Side-chain edits in a nanobody modelled against an mRNA interferase

The target, an mRNA interferase: MPEYKRGDVWLANLNPVTGSEQGRTRPVIIIQNEIANEYSPVVIIAAMTTTVGSQKYPTEVHVSAPEGGLRRDSVILLNQIRTIDKKRLIERWGRLSPKTMKKLDEALKISLGLVPL

The starting nanobody: QVQLVESGGGLVQAGGSLRLSCAASRSIIPKVDIGWYRQAPGKQRELVADISTRGDTVYADSVKGRFTIARDNAKNTAYLQMNSLKPEDTAVYYCNALKEGSSIEPLWGQGTQVTVSS

This is the structural model for those sequences.
């Protein structure tokens, strides 16, 4: 039985999408609490992209390959959080470091308006 | 139905070299990122090396400087050159083909055993 843990990197199928949402098959990071990870049919994730812009945003976290099993340097987009069915998760690539998860947690708070920008 | 077949594994003494090959049953290698993964008994499968369609490479820290991934698009084949092998490199090695940004799931080979004796 697959285990789903906060901080895990999974390849996921995010289609279909609307507008500026991150779609297609891409790596995502699980940000959902562990009770929900165990018992819920869905999971809350943040999308990742290999497209690196020139500007740094406070809702972005940069991660270098091969951390988390990433095949390319990537950016976690905490403004692209979604609840998805676990069936969209294709395969687990690895797990982000605690240091990266600390940065992710701060970016998430900013994205959700839980702290001042 | 596309299949990936690994070859070139075997038994080698520490310090030795092996070259793994990953051949596809259809002409897909030029169009996909190719990854090599390994799995030792009782451990999770881990990324060893990856090469993009553009030739960009990524290596696990444990193999940097010793392993080289390459593709030969004309032969529809990818390679993993493994030098200075250590007993901790002992694992089943898998080839993986991925077209990120598509709806297609990744393809996996069945694996080839590499055993490095001390």
């Amino acid at each position: 039985m697959p285990e789903y843990k906060r901080g895990d990197v999974w390849l996921a199928n995010l289609n279909p999408v609307t507008g500026s949402e991150q779609g297609r098959t891409r790596p995502v990071i699980i940000i959902q609490n562990e009770i929900a990870n165990e018992y819920s049919p869905v999971v809350i994730i943040a999308a990742m992209t290999t497209t690196v812009g020139s500007q740094k945003y406070p809702t972005e976290v940069h991660v270098s390959a091969p951390e988390g099993g990433l095949r390319r340097d990537s950016v976690i987009l905490l403004n692209q959080i979604r609840t998805i069915d676990k069936k969209r998760l294709i395969e687990r690539w690895g797990r982000l470091s605690p240091k990266t998860m600390k940065k992710l947690d701060e970016a998430l708070k900013i994205s959700l308006g839980l702290v001042p920008l | 139905q596309v299949q990936l077949v690994e070859s070139g594994g075997g038994l080698v003494q520490a310090g030795g070299s092996l070259r793994l090959s990953c051949a596809a049953s259809r002409s897909i290698i030029p169009k996909v990122d190719i990854g090599w993964y390994r799995q030792a008994p009782g451990k999770q499968r881990e990324l060893v090396a990856d090469i993009s369609t553009r030739g960009d490479t990524v290596y696990a820290d444990s193999v940097k400087g010793r392993f080289t991934i390459a593709r030969d698009n004309a032969k529809n084949t990818a390679y993993l050159q493994m030098n200075s092998l250590k007993p901790e490199d002992t694992a089943v090695y898998y080839c993986n083909a991925l077209k990120e940004g598509s709806s297609i799931e990744p393809l996996w080979g069945q694996g080839t055993q590499v055993t490095v004796s001390s």

Residues are numbered sequentially along each chain, without an antibody numbering scheme. All structures and outcomes here were computed, and no affinity measurement backs them.

The site combined strands and loops of the target. In the starting model, its loop arginines R71 and R72 were met by the nanobody's D33, L47, D50, N96 and L98. The nanobody's CDR3 paired backbone to backbone with target strand residue T25 and packed against L11, I90 and W93. V58 in CDR2 rested on the target's A65 and P66, while framework residues Q44 and W108 hydrogen-bonded to its R92 and E91, respectively. Each step edited the incumbent, the best design so far, and was kept only if it ranked higher.

The first step was D50I/S52G/L98M. In CDR2, D50 had formed salt bridges with the target's R71 and R72, and S52 had grazed R72; in CDR3, L98 had packed against R71 and W93. The variant scored far below the starting design and could not be placed with confidence. Isoleucine cannot pair with an arginine's charge, so losing D50 was a plausible cause, though the edits were not separated.

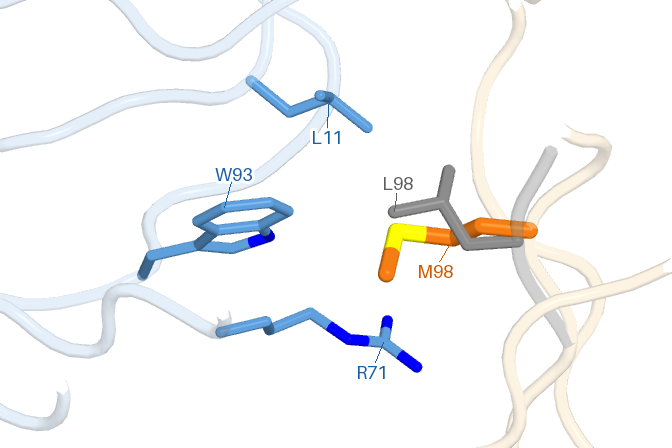
L98M, overlaid on the earlier pose, near target L11, R71 and W93, with the old side chain gray, the new one orange and target residues blue. These views use one predicted model apiece and draw its polar contacts as dashes; some don't hold up in repeat predictions, and the text doesn't count them.

S102Y/E105I changed a CDR3 serine hydrogen-bonded to the target's T25 and a glutamate lying against its I90. The pair was predicted to be deleterious. I105 still packed against I90, but Y102 only brushed R24 and T25, and the bonds from G101 to T25 and S103 to N15 disappeared too. The bulky ring may have pushed the loop off the strand.

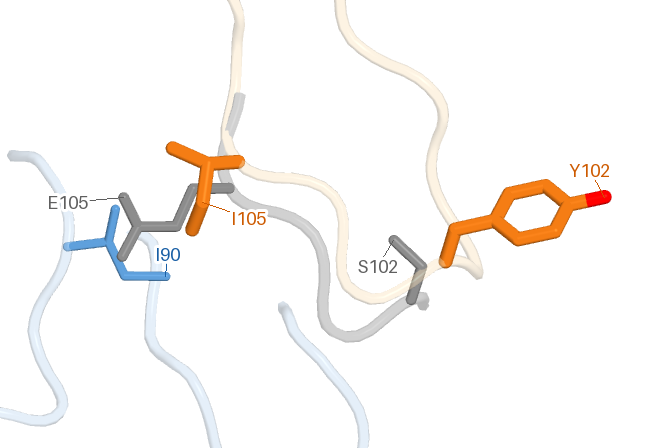
S102Y and E105I beside target I90.

In S52G/E100L, both original residues had made only light contact, S52 with the target's R72 and E100 with its T25, R26, P27 and T50. This design was superior by the score and became the incumbent. L100 added light contact with L11 and W93, G52 stayed marginal, and the nanobody's D56 gained a salt bridge to R72. Leucine probably suited the partly apolar surface better than a carboxylate, while glycine may have made room for D56.

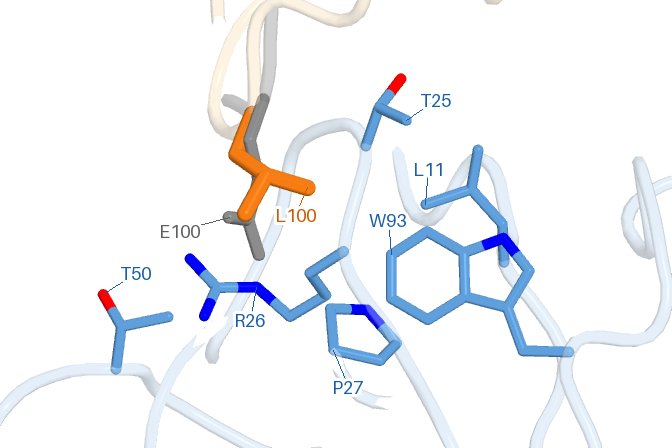
E100L among target L11, T25, R26, P27, T50 and W93.

Next came I34V/L100F/S103I. I34 in CDR1 had skimmed the target's R71, L100 had sat loosely by its P27 and W93, and S103 had grazed T25. The variant ranked far lower. F100 actually packed against P27 and W93, V34 remained near R71, and I103 just reached N15, with no side-chain group able to hydrogen-bond to it. These contacts did not explain so large a drop.

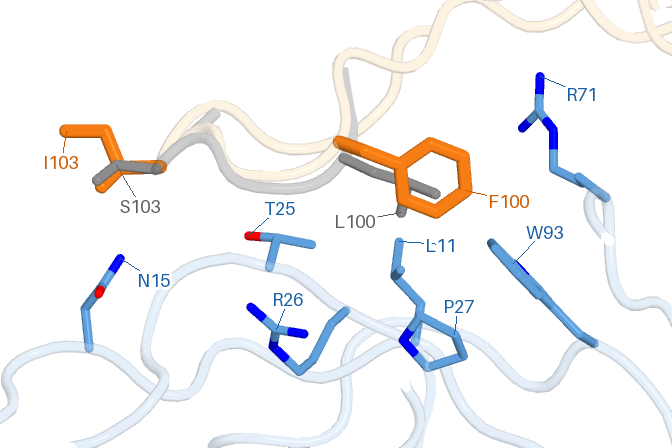
L100F and S103I with target L11, N15, T25, R26, P27, R71 and W93.

L100M/S102N/S103D replaced the same loosely seated leucine and both serines beside the target's T25, of which S102 was bonded to it. It was predicted to weaken binding. Yet M100 packed against P27 and W93, N102 kept the T25 bonds, and D103 hydrogen-bonded to N15. The cause was unclear, but closer packing at position 100 had again come without a better rank.

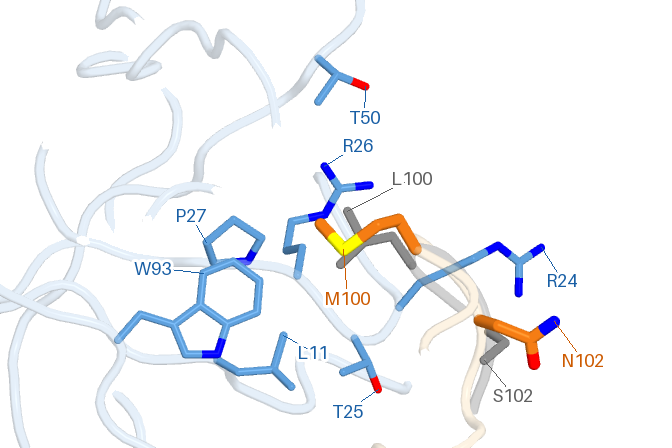
L100M and S102N near target L11, R24, T25, R26, P27, T50 and W93.

I34V/L100D/E105D shortened the isoleucine near the target's R71, put an acid in place of the leucine near its L11 and W93, and trimmed the glutamate packed against I90. The result was far inferior by the score, with no reliable pose. A carboxylate beside those apolar side chains may have been costly, in keeping with the earlier gain when E100 was replaced.

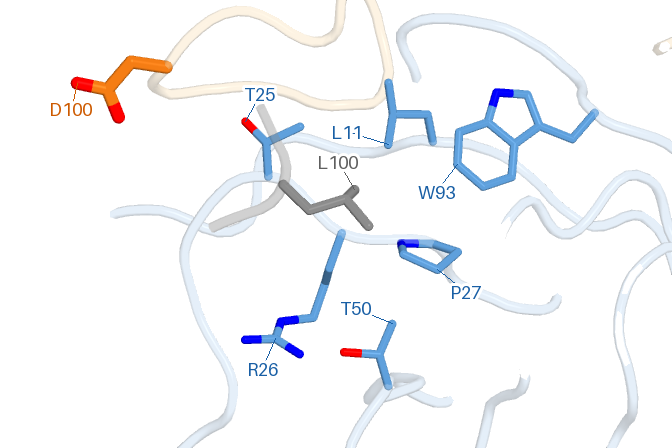
L100D, overlaid on the earlier pose, with target L11, T25, R26, P27, T50 and W93.

With I34V/G101E/S103N, the residues changed were I34, lightly touching the target's R71, G101, paired with its T25 backbone, and S103, barely reaching T25. The combination was predicted to strengthen binding and was carried forward. E101 kept the backbone pairing, packed and formed a salt bridge with R26, and hydrogen-bonded to T49 and T50. N103 bonded to N15, while V34 stayed peripheral. Elsewhere in the nanobody, L100 packed against R72 and N96 added a backbone bond to R71. A glutamate finding both a positive charge and hydrogen-bond donors was the likeliest contributor, though it was not tested alone.

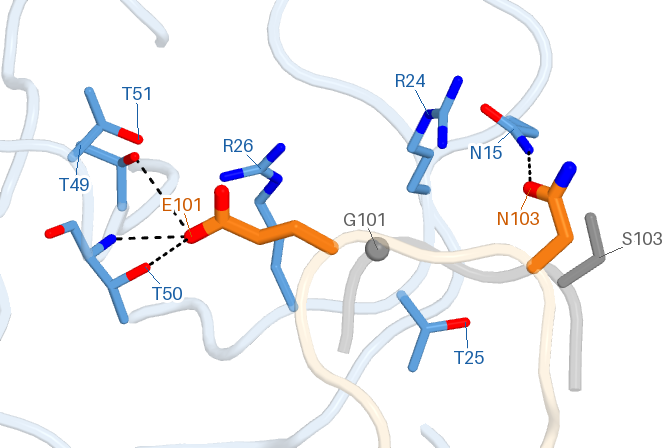
G101E and S103N with target N15, R24, T25, R26, T49, T50 and T51.

D56N/N96S/S102A altered the aspartate paired with the target's R72, the asparagine bonded to its R71, and the serine on T25. It scored far below the incumbent. S96 and A102 preserved the hydrogen bonds, and the nanobody's D33 and I104 even gained backbone-mediated ones, but N56 barely met R72. The lost salt bridge was the most visible liability.

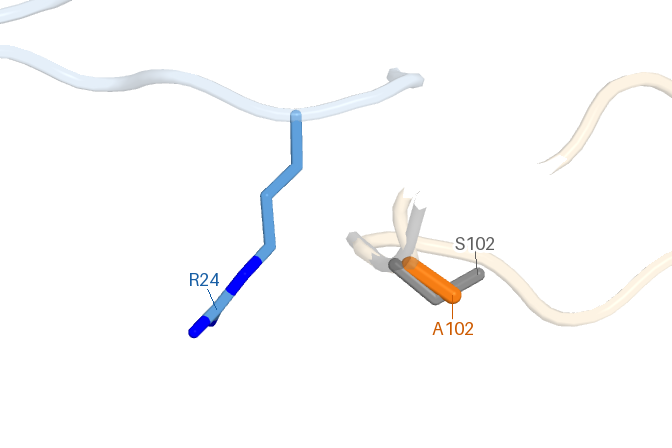
S102A next to target R24.

Y59L/P106L exchanged a CDR2 tyrosine at the edge of the target's P66 and a CDR3 proline packed against its L11 and I90. This ranked lower. L59 remained marginal, and L106 held L11 but no longer packed against I90. L100 shifted from R72 to P27, and N96 lost its backbone bond to R71, suggesting that the proline's rigid ring had helped position the loop.

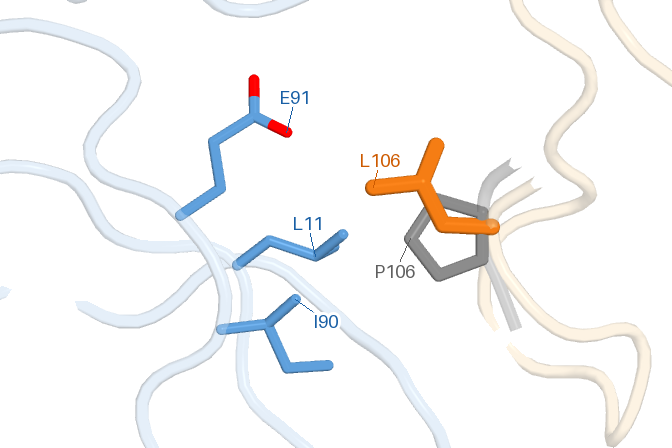
P106L with target L11, I90 and E91.

G35D/V58S/N103S involved a CDR1 glycine close to the target's R71, the valine on its A65 and P66, and the asparagine bonded to N15. The set was predicted to be strongly deleterious, and no dependable complex emerged. Serine would cover the apolar patch poorly, and aspartate may not have fitted where glycine had been, despite the nearby arginine.

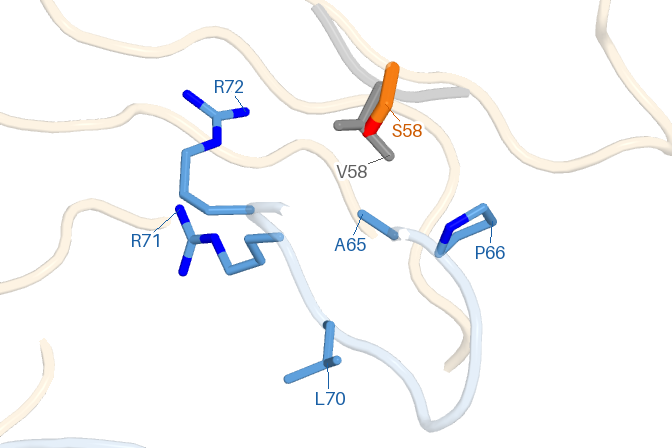
V58S, overlaid on the earlier pose, with target A65, P66, L70, R71 and R72.

In G52E/D56E/S102Y, G52 had been skirting the target's R72, D56 had been salt-bridged to it, and S102 had been paired with T25. The variant was much inferior by the score. E52 packed against R72, but neither glutamate formed a salt bridge with it, so geometry seemed to matter as well as charge. Y102 again lost the strand pairing, and E101 lost its bond to T49.

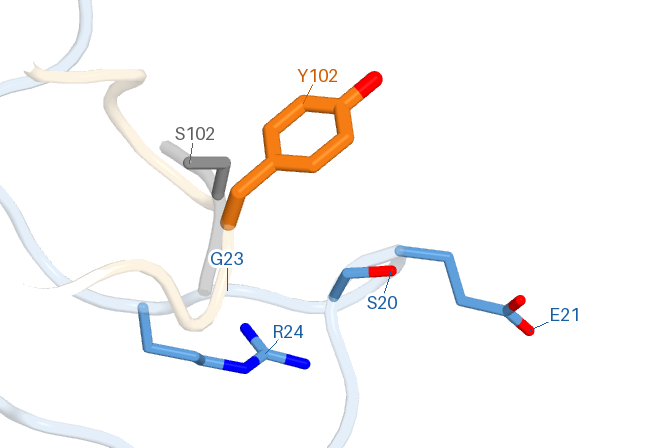
S102Y near target S20, E21, G23 and R24.

V58G/I104L removed the side chain resting on the target's A65 and P66 and swapped an isoleucine that grazed its T25. The design ranked far lower and had no trustworthy pose. As with serine at position 58, the loss of apolar cover was the more obvious suspect.

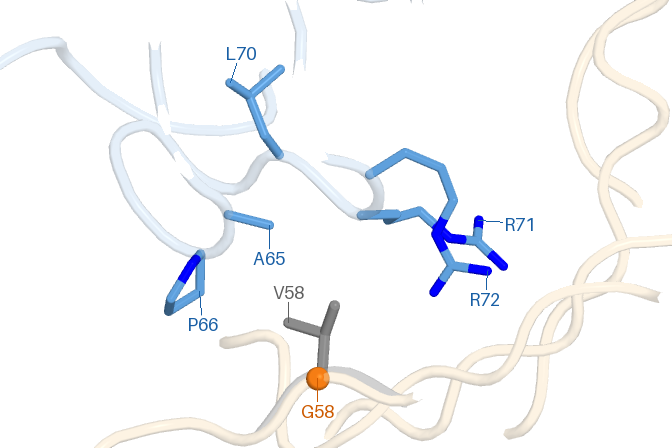
V58G, overlaid on the earlier pose, with target A65, P66, L70, R71 and R72.

G52W/L98E/E101N changed the glycine by the target's R72, the leucine against its R71 and W93, and the glutamate engaging R26, T49 and T50. Binding was predicted to weaken greatly, and the placement was uncertain. Crowding at 52, a charge against tryptophan at 98, or the missing charge at 101 could each have been responsible.

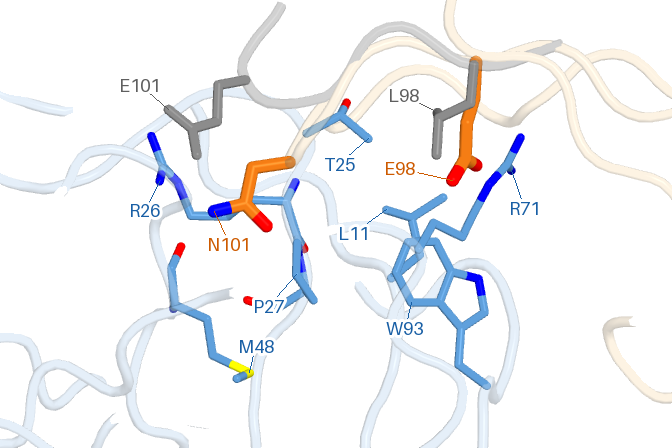
E101N and L98E, overlaid on the earlier pose, with target L11, T25, R26, P27, M48, R71 and W93.

G52A/L98F enlarged the glycine near the target's R72 and the leucine spanning its R71 and W93. It scored below the incumbent. A52 made little contact, and F98 packed against L11, T25 and W93 but no longer R71. The D56 salt bridge and the N96 backbone bond also went, suggesting that even modest added bulk disturbed the fit around the arginines.

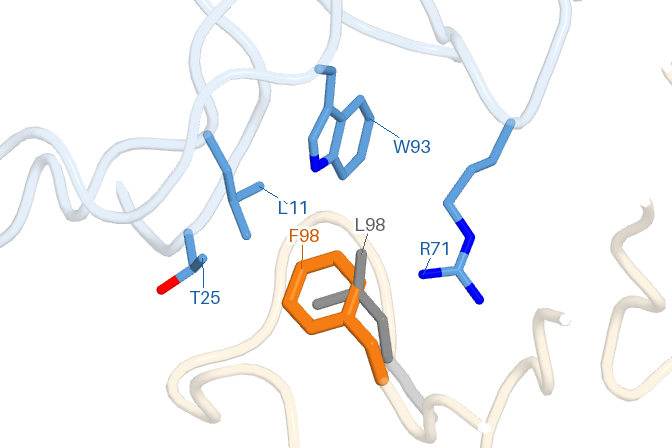
L98F with target L11, T25, R71 and W93.

G52N/E101L/N103G replaced that glycine beside R72, along with the side chains bonded to the target's R26, T49 and T50 and to its N15. The outcome was far inferior by the score, without a credible pose. Neither leucine nor glycine can make those side-chain bonds, which probably cost CDR3 much of its polar anchoring.

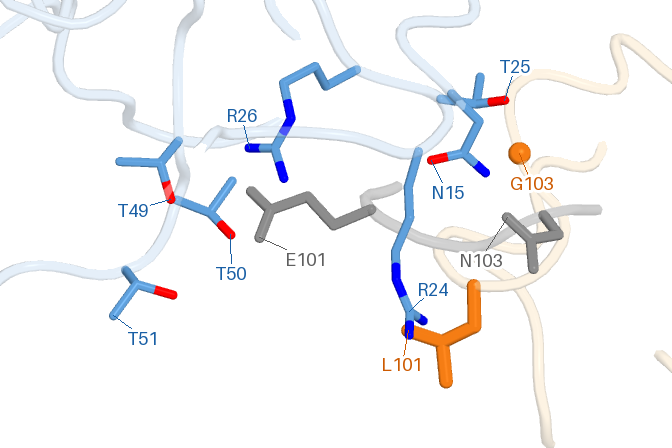
E101L and N103G, overlaid on the earlier pose, with target N15, R24, T25, R26, T49, T50 and T51.

G52D/L98A put an acid at the glycine bordering the target's R72 and cut back the leucine on its R71 and W93. This ranked far lower. D52 did form a salt bridge with R72, but D56 lost its own and L100 stopped packing there, while A98 only skimmed R71. The design had apparently traded one ion pair for another and given up apolar packing.

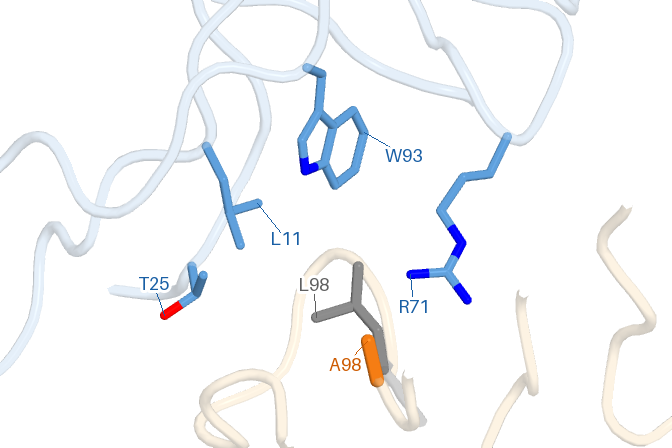
L98A with target L11, T25, R71 and W93.

D56P/L98F/E101F substituted the acids paired with the target's R72 and R26, plus the leucine on its R71 and W93. It was predicted to be highly deleterious, and the pose was unresolved. Removing the charged partners of both arginines probably outweighed anything the aromatic rings could add.

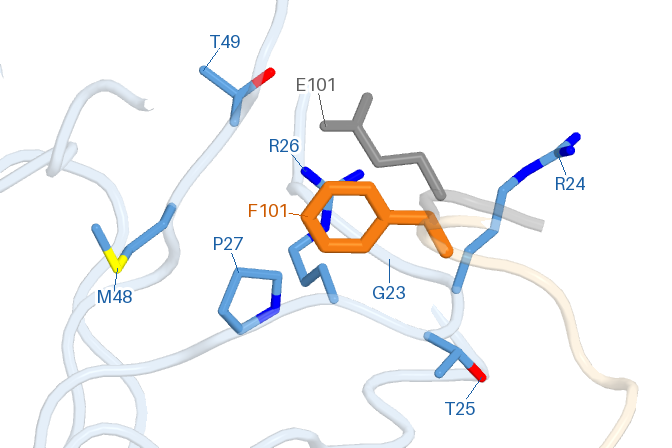
E101F, overlaid on the earlier pose, with target G23, R24, T25, R26, P27, M48 and T49.

K31R/I104T/E105G touched the periphery: K31 in CDR1 and, by now, E105 had no steady contact, and I104 only grazed the target's T25. The edits were predicted to be beneficial and were retained. T104 made a backbone-mediated hydrogen bond to T25, G105 came lightly against it, and R31 still had no steady contact, while N96 gave up its backbone bond to R71. Smaller residues may have let CDR3 settle along the strand.

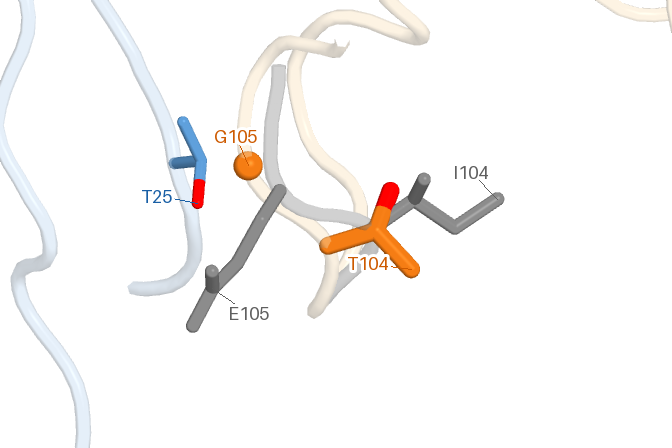
I104T and E105G beside target T25.

D33E/G52F/L98N changed the aspartate salt-bridged to the target's R72, the glycine near that arginine, and the leucine now packed against L11, R71 and W93. The variant scored far below the incumbent and found no convincing pose. A polar amide at an apolar contact and extra bulk around R72 were both plausible causes.

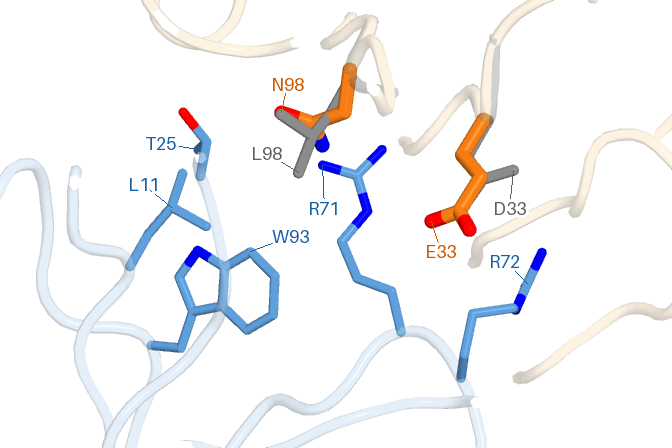
L98N and D33E, overlaid on the earlier pose, with target L11, T25, R71, R72 and W93.

The best design therefore carried K31R/I34V/S52G/E100L/G101E/S103N/I104T/E105G. It ranked far higher than the start, and its interface was predicted with confidence.

Its sequence: QVQLVESGGGLVQAGGSLRLSCAASRSIIPRVDVGWYRQAPGKQRELVADIGTRGDTVYADSVKGRFTIARDNAKNTAYLQMNSLKPEDTAVYYCNALKLESNTGPLWGQGTQVTVSS

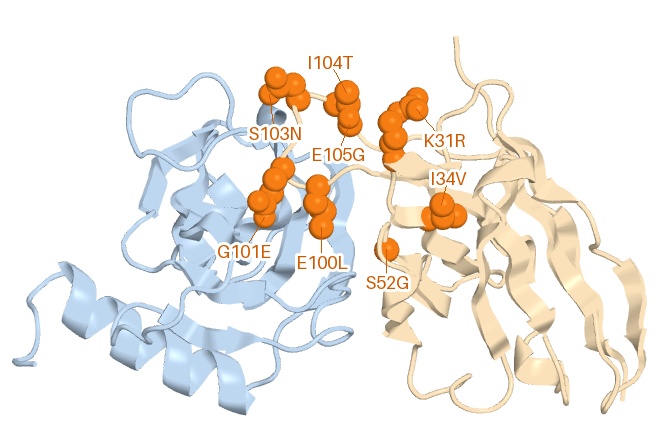
The final complex, with the target pale blue, the nanobody pale orange and side chains that differ from the start as orange spheres.

Since edits always came in groups, preferences at single positions remain inferences. For the target's R71 and R72, the predictions favored aspartates at nanobody positions 33, 50 and 56, with N96 bonding to R71 and glycine leaving room at 52. For its R26, T49 and T50, they favored glutamate at 101. Along T25 they favored a CDR3 able to keep its backbone pairing, with serine at 102, threonine at 104 and glycine at 105, and with asparagine at 103 reaching N15.

The preferred apolar residues were moderate in size: L98 against the target's L11, R71 and W93, L100 against R72, V58 on A65 and P66, and P106 on L11 and I90. Framework residues Q44, L47 and W108 contributed contacts but were never varied. The predictions disfavored designs that neutralized or lengthened the interface acids, filled position 52, put tyrosine at 102, stripped the apolar side chain from 58, or replaced either leucine at 98 or 100, whether with polar residues or aromatic rings.